Target: a 4Fe-4S binding protein from Clostridia, or possibly one domain of it: MTCHFKILLNEKWCKDCGICAAYCPKTVLVINEMKKLIVAGEEKCIGCGLCEFRCPDMAITVEKREVK

Starting antibody Fv, numbered sequentially along each chain: VH: QVQLVQSGAEVKKPGASVKVSCKASGYTLTDYFHSWVRQAPGQGIEWMGWILGLPGSTNYAQKVQGRVTMTTDRSTSTAYMDLRSLRSDDTAVYYCAREPRVIIGIDDDDDNMYVWGQGTTVTVSS VL: DVVMTQSPLSLPVTLGQPASISCRSSQSLLDDLGDYSLNWFQQRPGQSPRRLIYKASNRDSGVPDRFSGSGSGTDFTLKISRVEAEDVGFYYCMQDYQADDTFGGGTKVEIK

Modelled complex:
């Protein structure tokens, strides 16, 4: 069974610090040219949870989804 | 200095379990992904899964899903792979490996390299 | 799952001559940064695997420059420009594009 993951970003809490982007092993999270955190390439997420673990503002959640 | 040392060879009967250990030195075990692979006699390499000790994430290959559990013990710097309900086709050399890690803004050549354990032979026979 | 297919299965070569190993994936390994999630491993007789190439074309530290990787999309090649006696062993491609990693079936390189 193949699992897919959803990145839930609380934009009110996020300070665009870039810590999650720096640690993401699959470059799912990036800081764009406007200095804002965006979710790019969500399909590559492996569900490791580093972004949740490292976020000092608790602004990001990784949600597991079942996909066939 | 960075190394992984695995537990010794095991001989098991079908239906038993085996728990292979992989002791890390020279780095913080829980900061890195660790993969487990196996290689049956005369066969290629088969990926079994990975573990990231913090925050404790795992992902298992479909072929062994439901029979395998990977864990880490931070206090002993040891990773474990527990394979249950053994069958004769589980006979293989089992390897652990520290996966390469690249963090943006941190330049550490030692992090961008695999580190392999020496392998553990598991024989499952009647 | 991503299926990795290697050819040939056995590659007898003459010392000093080039060798070429092919690997094909069942889907594109191209990421959003333009890199390919394709690795090459060497396993000498009786030893643990060793990564040679990552992101299709980058040599790991300490890997001789006679090894090179190339390819794009789903078709990848490992080349050894001049085979040496120490190059005997098995070679595997491996994809790490998504959560599951998969290896190719392997290519045995031997001196004829």
């Amino acid at each position: 069974m193949t699992c897919h993951f959803k990145i839930l970003l609380n934009e009110k809490w996020c300070k665009d610090c870039g810590i999650c982007a720096a640690y993401c092993p699959k470059t799912v999270l990036v800081i764009n040219e406007m200095k804002k955190l965006i979710v790019a390439g969500e399909e590559k997420c492996i569900g490791c949870g580093l972004c949740e673990f490292r976020c000092p503002d608790m602004a990001i959640t990784v949600e597991k989804r079942e996909v066939k | 200095q960075v190394q992984l040392v695995q537990s010794g060879a095991e001989v098991k009967k079908p239906g038993a379990s085996v728990k292979v250990s992989c002791k890390a030195s020279g780095y913080t075990l829980t900061d890195y992904f660790h993969s487990w692979v196996r290689q049956a006699p005369g066969q290629g390499i088969e990926w079994m899964g990975w573990i990231l000790g913090l925050p404790g994430s795992t992902n298992y290959a479909q072929k062994v899903q439901g029979r395998v559990t990977m864990t880490t013990d931070r206090s002993t710097s040891t990773a474990y792979m527990d394979l249950r309900s053994l069958r004769s086709d589980d006979t293989a050399v089992y390897y652990c490996a520290r996966e390469p890690r690249v963090i943006i803004g941190i330049d550490d050549d030692d992090d961008n390299m695999y580190v392999w354990g020496q392998g553990t032979t598991v024989t499952v026979s009647s | 799952d991503v299926v990795m297919t290697q050819s040939p299965l056995s590659l007898p070569v003459t010392l000093g001559q080039p060798a070429s190993i092919s690997c094909r994936s069942s889907q594109s390994l191209l990421d959003d940064l333009g890199d390919y999630s394709l690795n090459w491993f060497q396993q000498r007789p009786g030893q643990s695997p060793r990564r040679l190439i990552y992101k299709a074309s980058n040599r790991d530290s300490g890997v001789p420059d006679r090894f090179s990787g190339s390819g794009s999309g789903t078709d990848f090649t490992l080349k050894i420009s001049r085979v040496e006696a120490e190059d005997v062993g098995f070679y595997y491609c491996m994809q790490d594009y998504q959560a599951d990693d998969t290896f190719g079936g392997g290519t045995k390189v031997e001196i004829k």

All structures and effects on binding here come from prediction, not laboratory measurement.

## Design 1

Q: What happens with glutamate in place of heavy-chain Trp50 and asparagine in place of light-chain Leu33?

A: The design is predicted to bind far worse and is dropped. Trp50 in CDR-H2 covers target Ile46 and Cys48, while Leu33 in CDR-L1 meets target Thr27. The variant has no reliable pose, but a carboxylate plausibly suits that nonpolar patch poorly.

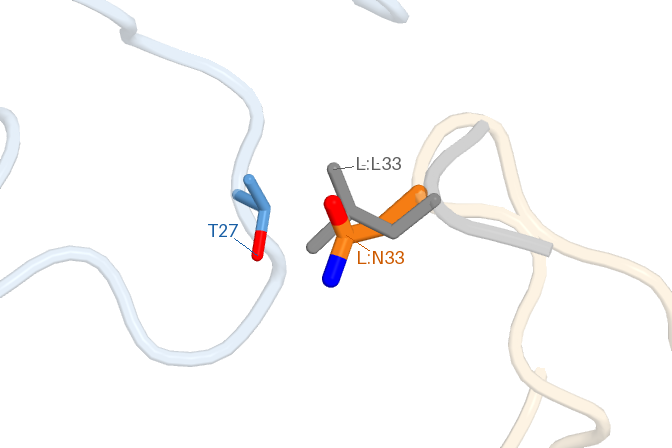
Asparagine (orange) in place of light-chain Leu33 (gray), overlaid on the earlier pose beside target Thr27 (blue). Each close-up shows one of several predicted models, with close polar atoms joined by dashes; some don't hold up in repeat predictions, and the text doesn't count them.

## Design 2

Q: What about phenylalanine in place of heavy-chain Asn59, tryptophan in place of light-chain Ser37 and tyrosine in place of light-chain Asp100?

A: Predicted to bind far better, this becomes the working design. None of the old residues holds a steady contact. Now Phe59 in CDR-H2 reaches target Cys3 and Phe5, and Trp37 in CDR-L1 lies against target Lys26 and Lys44, whose long stems suit a broad ring. Tyr100 finds no lasting partner here. Added contact surface probably helps, though no substitution is isolated.

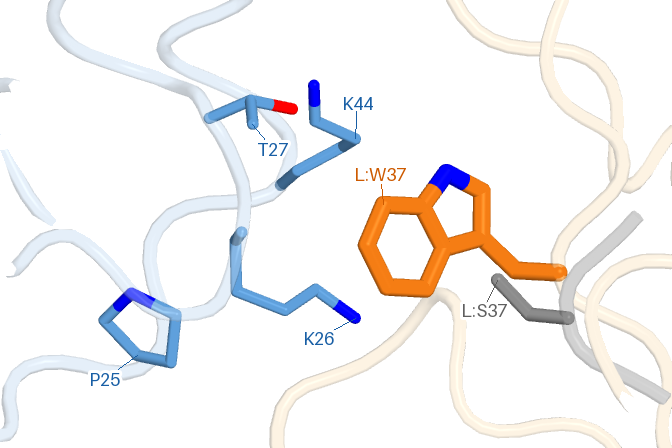
Tryptophan in place of light-chain Ser37, with target Pro25, Lys26, Thr27 and Lys44.

## Design 3

Q: How does it fare with glutamine in place of light-chain Leu33 and glycine in place of light-chain Gln98?

A: It is predicted to bind better, and both are kept. These positions only graze the target before and after. The gain may be indirect, since light-chain Asp32 now meets target Ala40 and forms a salt bridge with target Lys44.

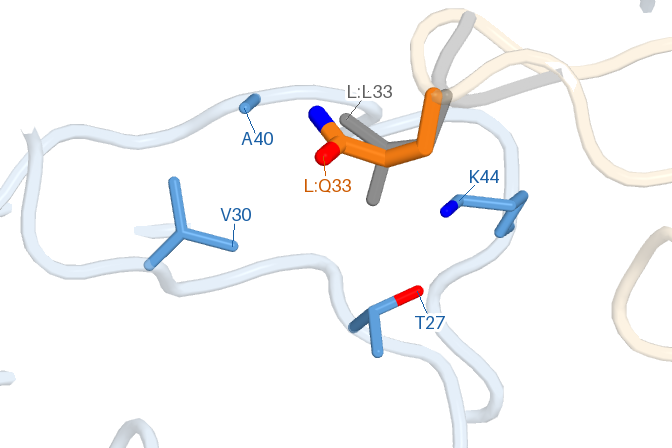
Glutamine in place of light-chain Leu33, with target Thr27, Val30, Ala40 and Lys44.

## Design 4

Q: What follows from arginine in place of light-chain Asp31 and glutamate in place of light-chain Gly98?

A: This pair is predicted to bind far worse, so the working design stands. Asp31's salt bridge to target Lys44 gives way to a positive charge near target Lys26 and Lys44. Both new residues hydrogen-bond to Lys26, but repulsion may outweigh that.

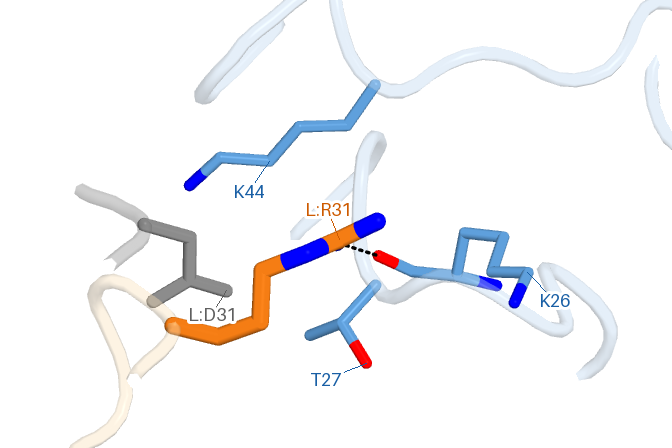
Arginine in place of light-chain Asp31, with target Lys26, Thr27 and Lys44.

## Design 5

Q: And glutamine in place of heavy-chain Leu54, with isoleucine in place of light-chain Asp32?

A: The result is predicted to bind better and becomes the working design. Gln54 retains the contact with target Phe53. Ile32 gives up the salt bridge to target Lys44 but offers a nonpolar partner to target Ala40. New hydrogen bonds may contribute: heavy-chain Gln62 reaches the backbone of target Met1, and light-chain Gln33 that of target Thr27.

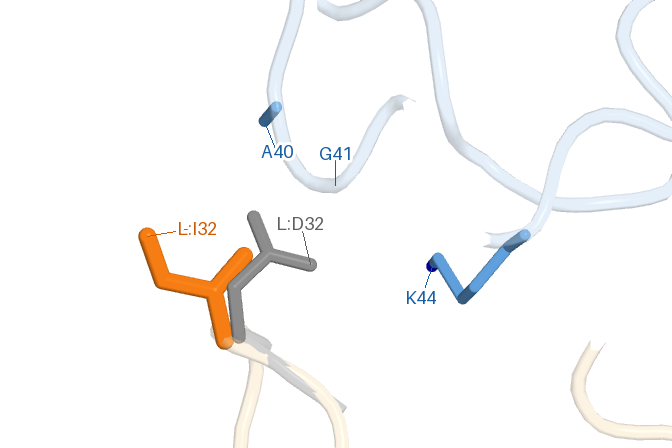
Isoleucine in place of light-chain Asp32, with target Ala40, Gly41 and Lys44.

## Design 6

Q: What comes of methionine in place of heavy-chain Val102 and tryptophan in place of light-chain Gln33?

A: The design is predicted to bind worse and is set aside. Val102 in CDR-H3 only brushes target Ala22, whereas methionine rests against target Pro25. Trp33 covers target Thr27, Val30 and Ala40 but loses glutamine's hydrogen bond to target Lys44. The extra surface may not repay that loss.

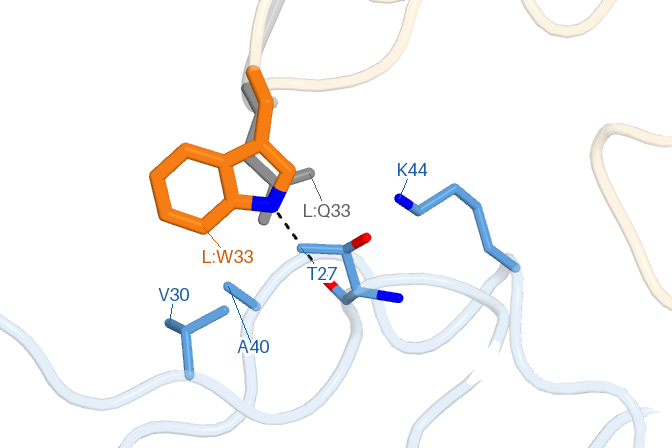
Tryptophan in place of light-chain Gln33, with target Thr27, Val30, Ala40 and Lys44.

## Design 7

Q: How about phenylalanine in place of light-chain Trp37 and glycine in place of light-chain Ala99?

A: Together they are predicted to bind far worse, and neither is kept. The smaller ring still meets target Lys26 and Lys44, but Gly99 loses alanine's contact with target Phe5. Light-chain Tyr97 and Tyr100 also lose contacts, so CDR-L3 may have loosened.

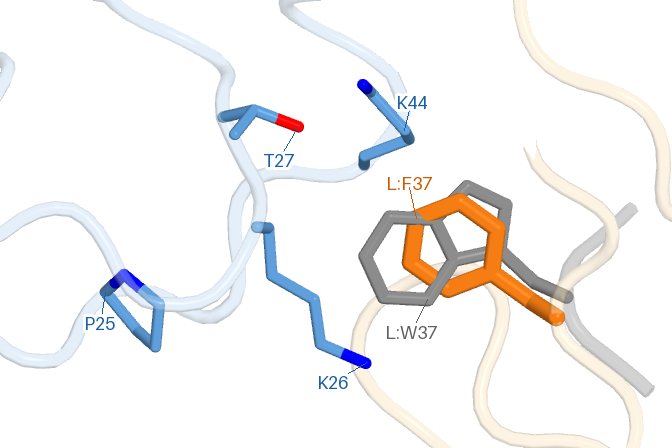
Phenylalanine in place of light-chain Trp37, with target Pro25, Lys26, Thr27 and Lys44.

## Design 8

Q: What is the effect of lysine in place of heavy-chain Leu52 and leucine in place of heavy-chain Ile103?

A: Predicted to bind far worse, the design is discarded. Leu52 normally meets target Leu50, and Ile103 meets target Tyr23. With no dependable new pose, the cause is uncertain, though charge beside Leu50 could be costly.

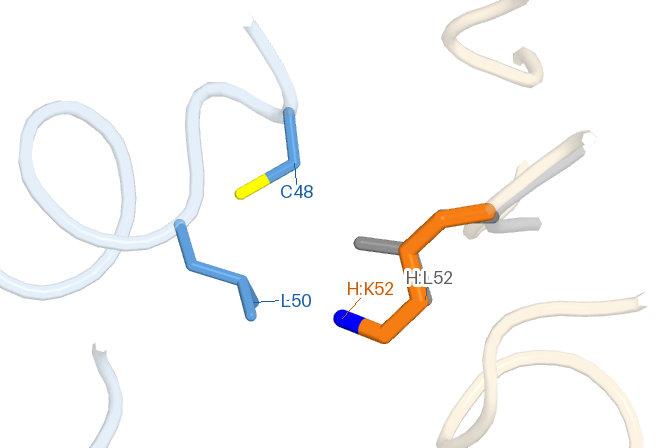
Lysine in place of heavy-chain Leu52, overlaid on the earlier pose with target Cys48 and Leu50.

## Design 9

Q: What about leucine in place of heavy-chain Phe33, threonine in place of light-chain Asp31 and glutamate in place of light-chain Asp96?

A: This combination is predicted to bind far worse and is dropped. It removes the CDR-H1 ring spanning target Pro25, Ile46, Cys48 and Leu50, as well as Asp31's salt bridge to target Lys44. Asp96 bonds to target Lys26 through its backbone. No trustworthy pose emerges to show which change matters.

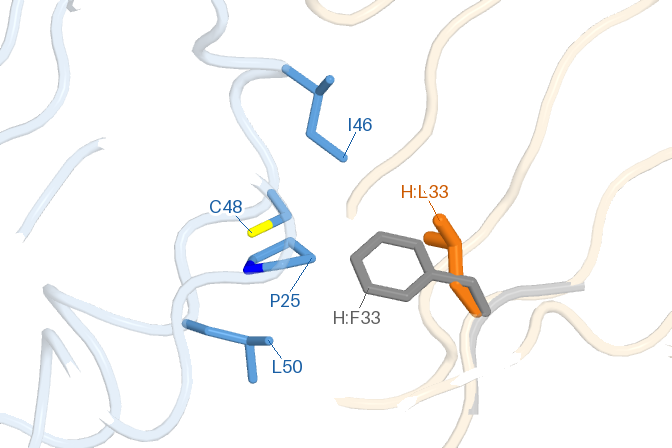
Leucine in place of heavy-chain Phe33, overlaid on the earlier pose with target Pro25, Ile46, Cys48 and Leu50.

## Design 10

Q: What happens with valine in place of heavy-chain Pro55, proline in place of heavy-chain Ile104 and aspartate in place of light-chain Tyr100?

A: It is predicted to bind about the same, and the working design stays. Val55 extends the contact with target Phe53 to Gly49 and Leu50. Pro104, lacking a backbone NH, loses the hydrogen bond and contact with target Ala22. Asp100 trades target Thr2 and Cys3 for a hydrogen bond to His4. Gains and losses may cancel.

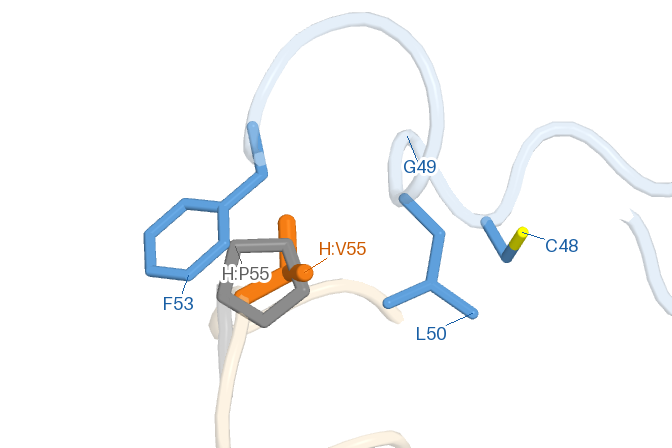
Valine in place of heavy-chain Pro55, with target Cys48, Gly49, Leu50 and Phe53.

## Design 11

Q: And valine in place of heavy-chain Leu52, isoleucine in place of heavy-chain Phe59 and phenylalanine in place of light-chain Tyr97?

A: The design is predicted to bind far worse and is not kept. The shorter Val52 scarcely reaches target Leu50, and Ile59 keeps target Phe5 but loses Cys3. Without a hydroxyl, Phe97 cannot hydrogen-bond to target Glu43. Each loss could contribute.

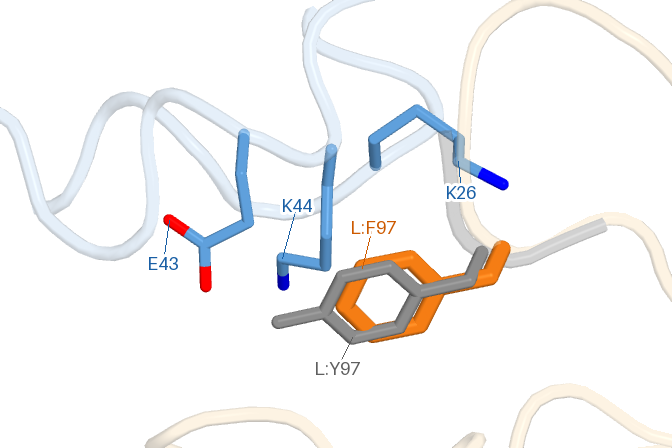
Phenylalanine in place of light-chain Tyr97, with target Lys26, Glu43 and Lys44.

## Design 12

Q: How does isoleucine in place of heavy-chain Phe59 fare alongside tyrosine in place of light-chain Asp96?

A: This version is predicted to bind worse, leaving the working design unchanged. Tyr96 preserves the backbone bond to target Lys26 but removes a negative charge near it. Ile59 again misses target Cys3, suggesting that the ring's reach is useful.

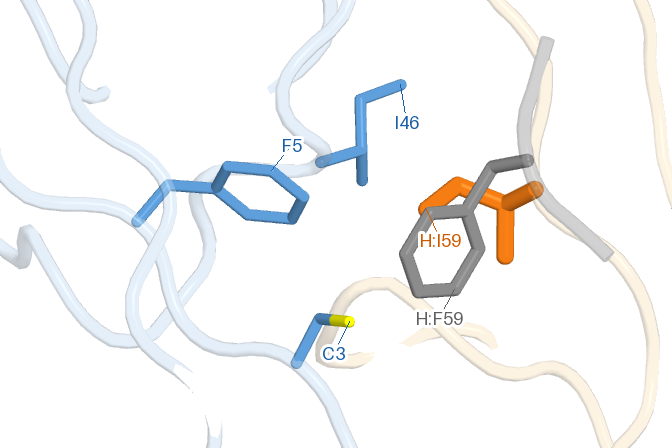
Isoleucine in place of heavy-chain Phe59, with target Cys3, Phe5 and Ile46.

## Design 13

Q: What follows from aspartate in place of light-chain Tyr97 and phenylalanine in place of light-chain Tyr100?

A: They are predicted to bind far worse and are left out. Asp97 forms a salt bridge with target Lys44, but light-chain Asp31 loses its own, and tyrosine's bonds to target Lys26 and Glu43 disappear. Phe100 no longer holds target Thr2 or Cys3. The new charge pair apparently cannot compensate.

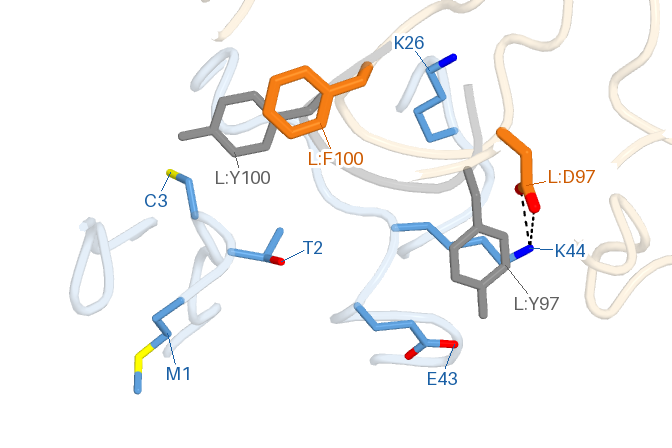
Aspartate and phenylalanine in place of light-chain Tyr97 and Tyr100, with target Met1, Thr2, Cys3, Lys26, Glu43 and Lys44.

## Design 14

Q: What about aspartate in place of heavy-chain Phe59, valine in place of heavy-chain Ile103 and arginine in place of light-chain Tyr97?

A: Predicted to bind far worse, this design is dropped. The old residues meet target Cys3 and Phe5, Tyr23, and Lys26, Glu43 and Lys44, respectively. The new pose is unresolved, but exchanging both rings for charges plausibly sacrifices close packing.

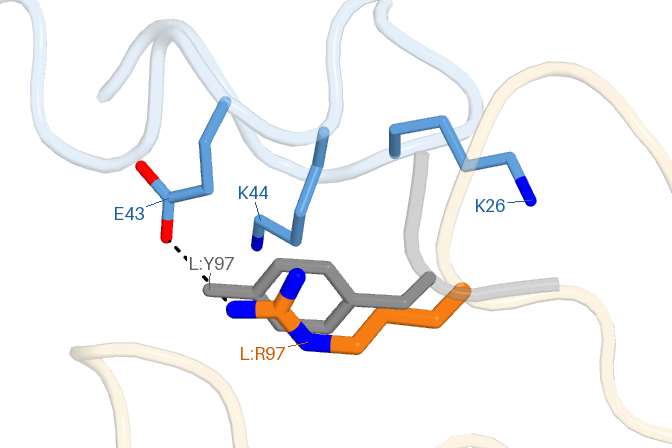
Arginine in place of light-chain Tyr97, with target Lys26, Glu43 and Lys44.

## Design 15

Q: What comes of arginine in place of heavy-chain Trp50 and isoleucine in place of heavy-chain Ser57?

A: The pair is predicted to bind far worse and is not adopted. Isoleucine cannot supply serine's hydrogen bond to the backbone of target Cys48. Arginine, like glutamate earlier, puts charge where tryptophan covers target Ile46 and Cys48. Lacking a reliable pose, either explanation remains tentative.

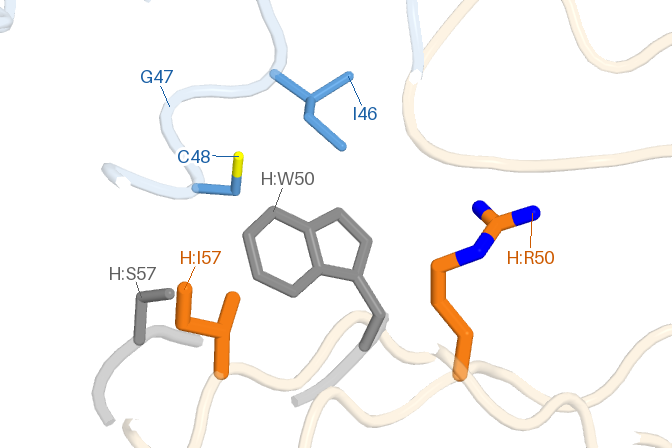
Arginine and isoleucine in place of heavy-chain Trp50 and Ser57, overlaid on the earlier pose with target Ile46, Gly47 and Cys48.

## What the target wants

Design 5, carrying the substitutions from designs 2 and 3, is the best overall and is predicted to bind far better than the start: VH: QVQLVQSGAEVKKPGASVKVSCKASGYTLTDYFHSWVRQAPGQGIEWMGWILGQPGSTFYAQKVQGRVTMTTDRSTSTAYMDLRSLRSDDTAVYYCAREPRVIIGIDDDDDNMYVWGQGTTVTVSS VL: DVVMTQSPLSLPVTLGQPASISCRSSQSLLDIQGDYWLNWFQQRPGQSPRRLIYKASNRDSGVPDRFSGSGSGTDFTLKISRVEAEDVGFYYCMQDYGAYDTFGGGTKVEIK

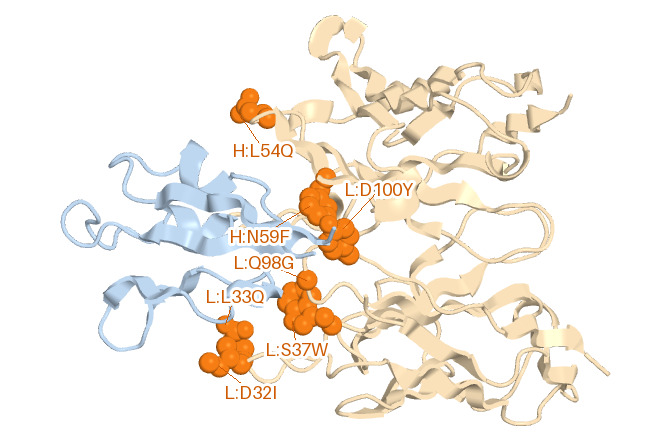
The final complex, with the target pale blue, the binder pale orange and side chains that differ from the start as orange spheres.

On the heavy chain, the predictions favor aromatic Phe33 and Trp50, with Leu52, over the target's nonpolar Pro25, Ile46, Cys48 and Leu50. Small, polar Ser57 bonds to the target backbone there, while Phe59 reaches target Cys3 and Phe5, and Ile103 meets target Tyr23.

On the light chain, they favor surrounding target Lys26, Glu43 and Lys44 with acidic Asp31, hydrogen-bonding Gln33, and the rings of Trp37 and Tyr97. Nonpolar Ile32 suits target Ala40, and Ala99 and Tyr100 meet the target's N-terminal residues, although Tyr100 may be replaceable.

The predictions disfavor charge on the nonpolar patches, positive charge at light-chain position 31, and shrinking or removing the contacting rings at heavy-chain 33, 50 and 59 or light-chain 37 and 97. Because substitutions always come in groups, each single-position preference remains an inference.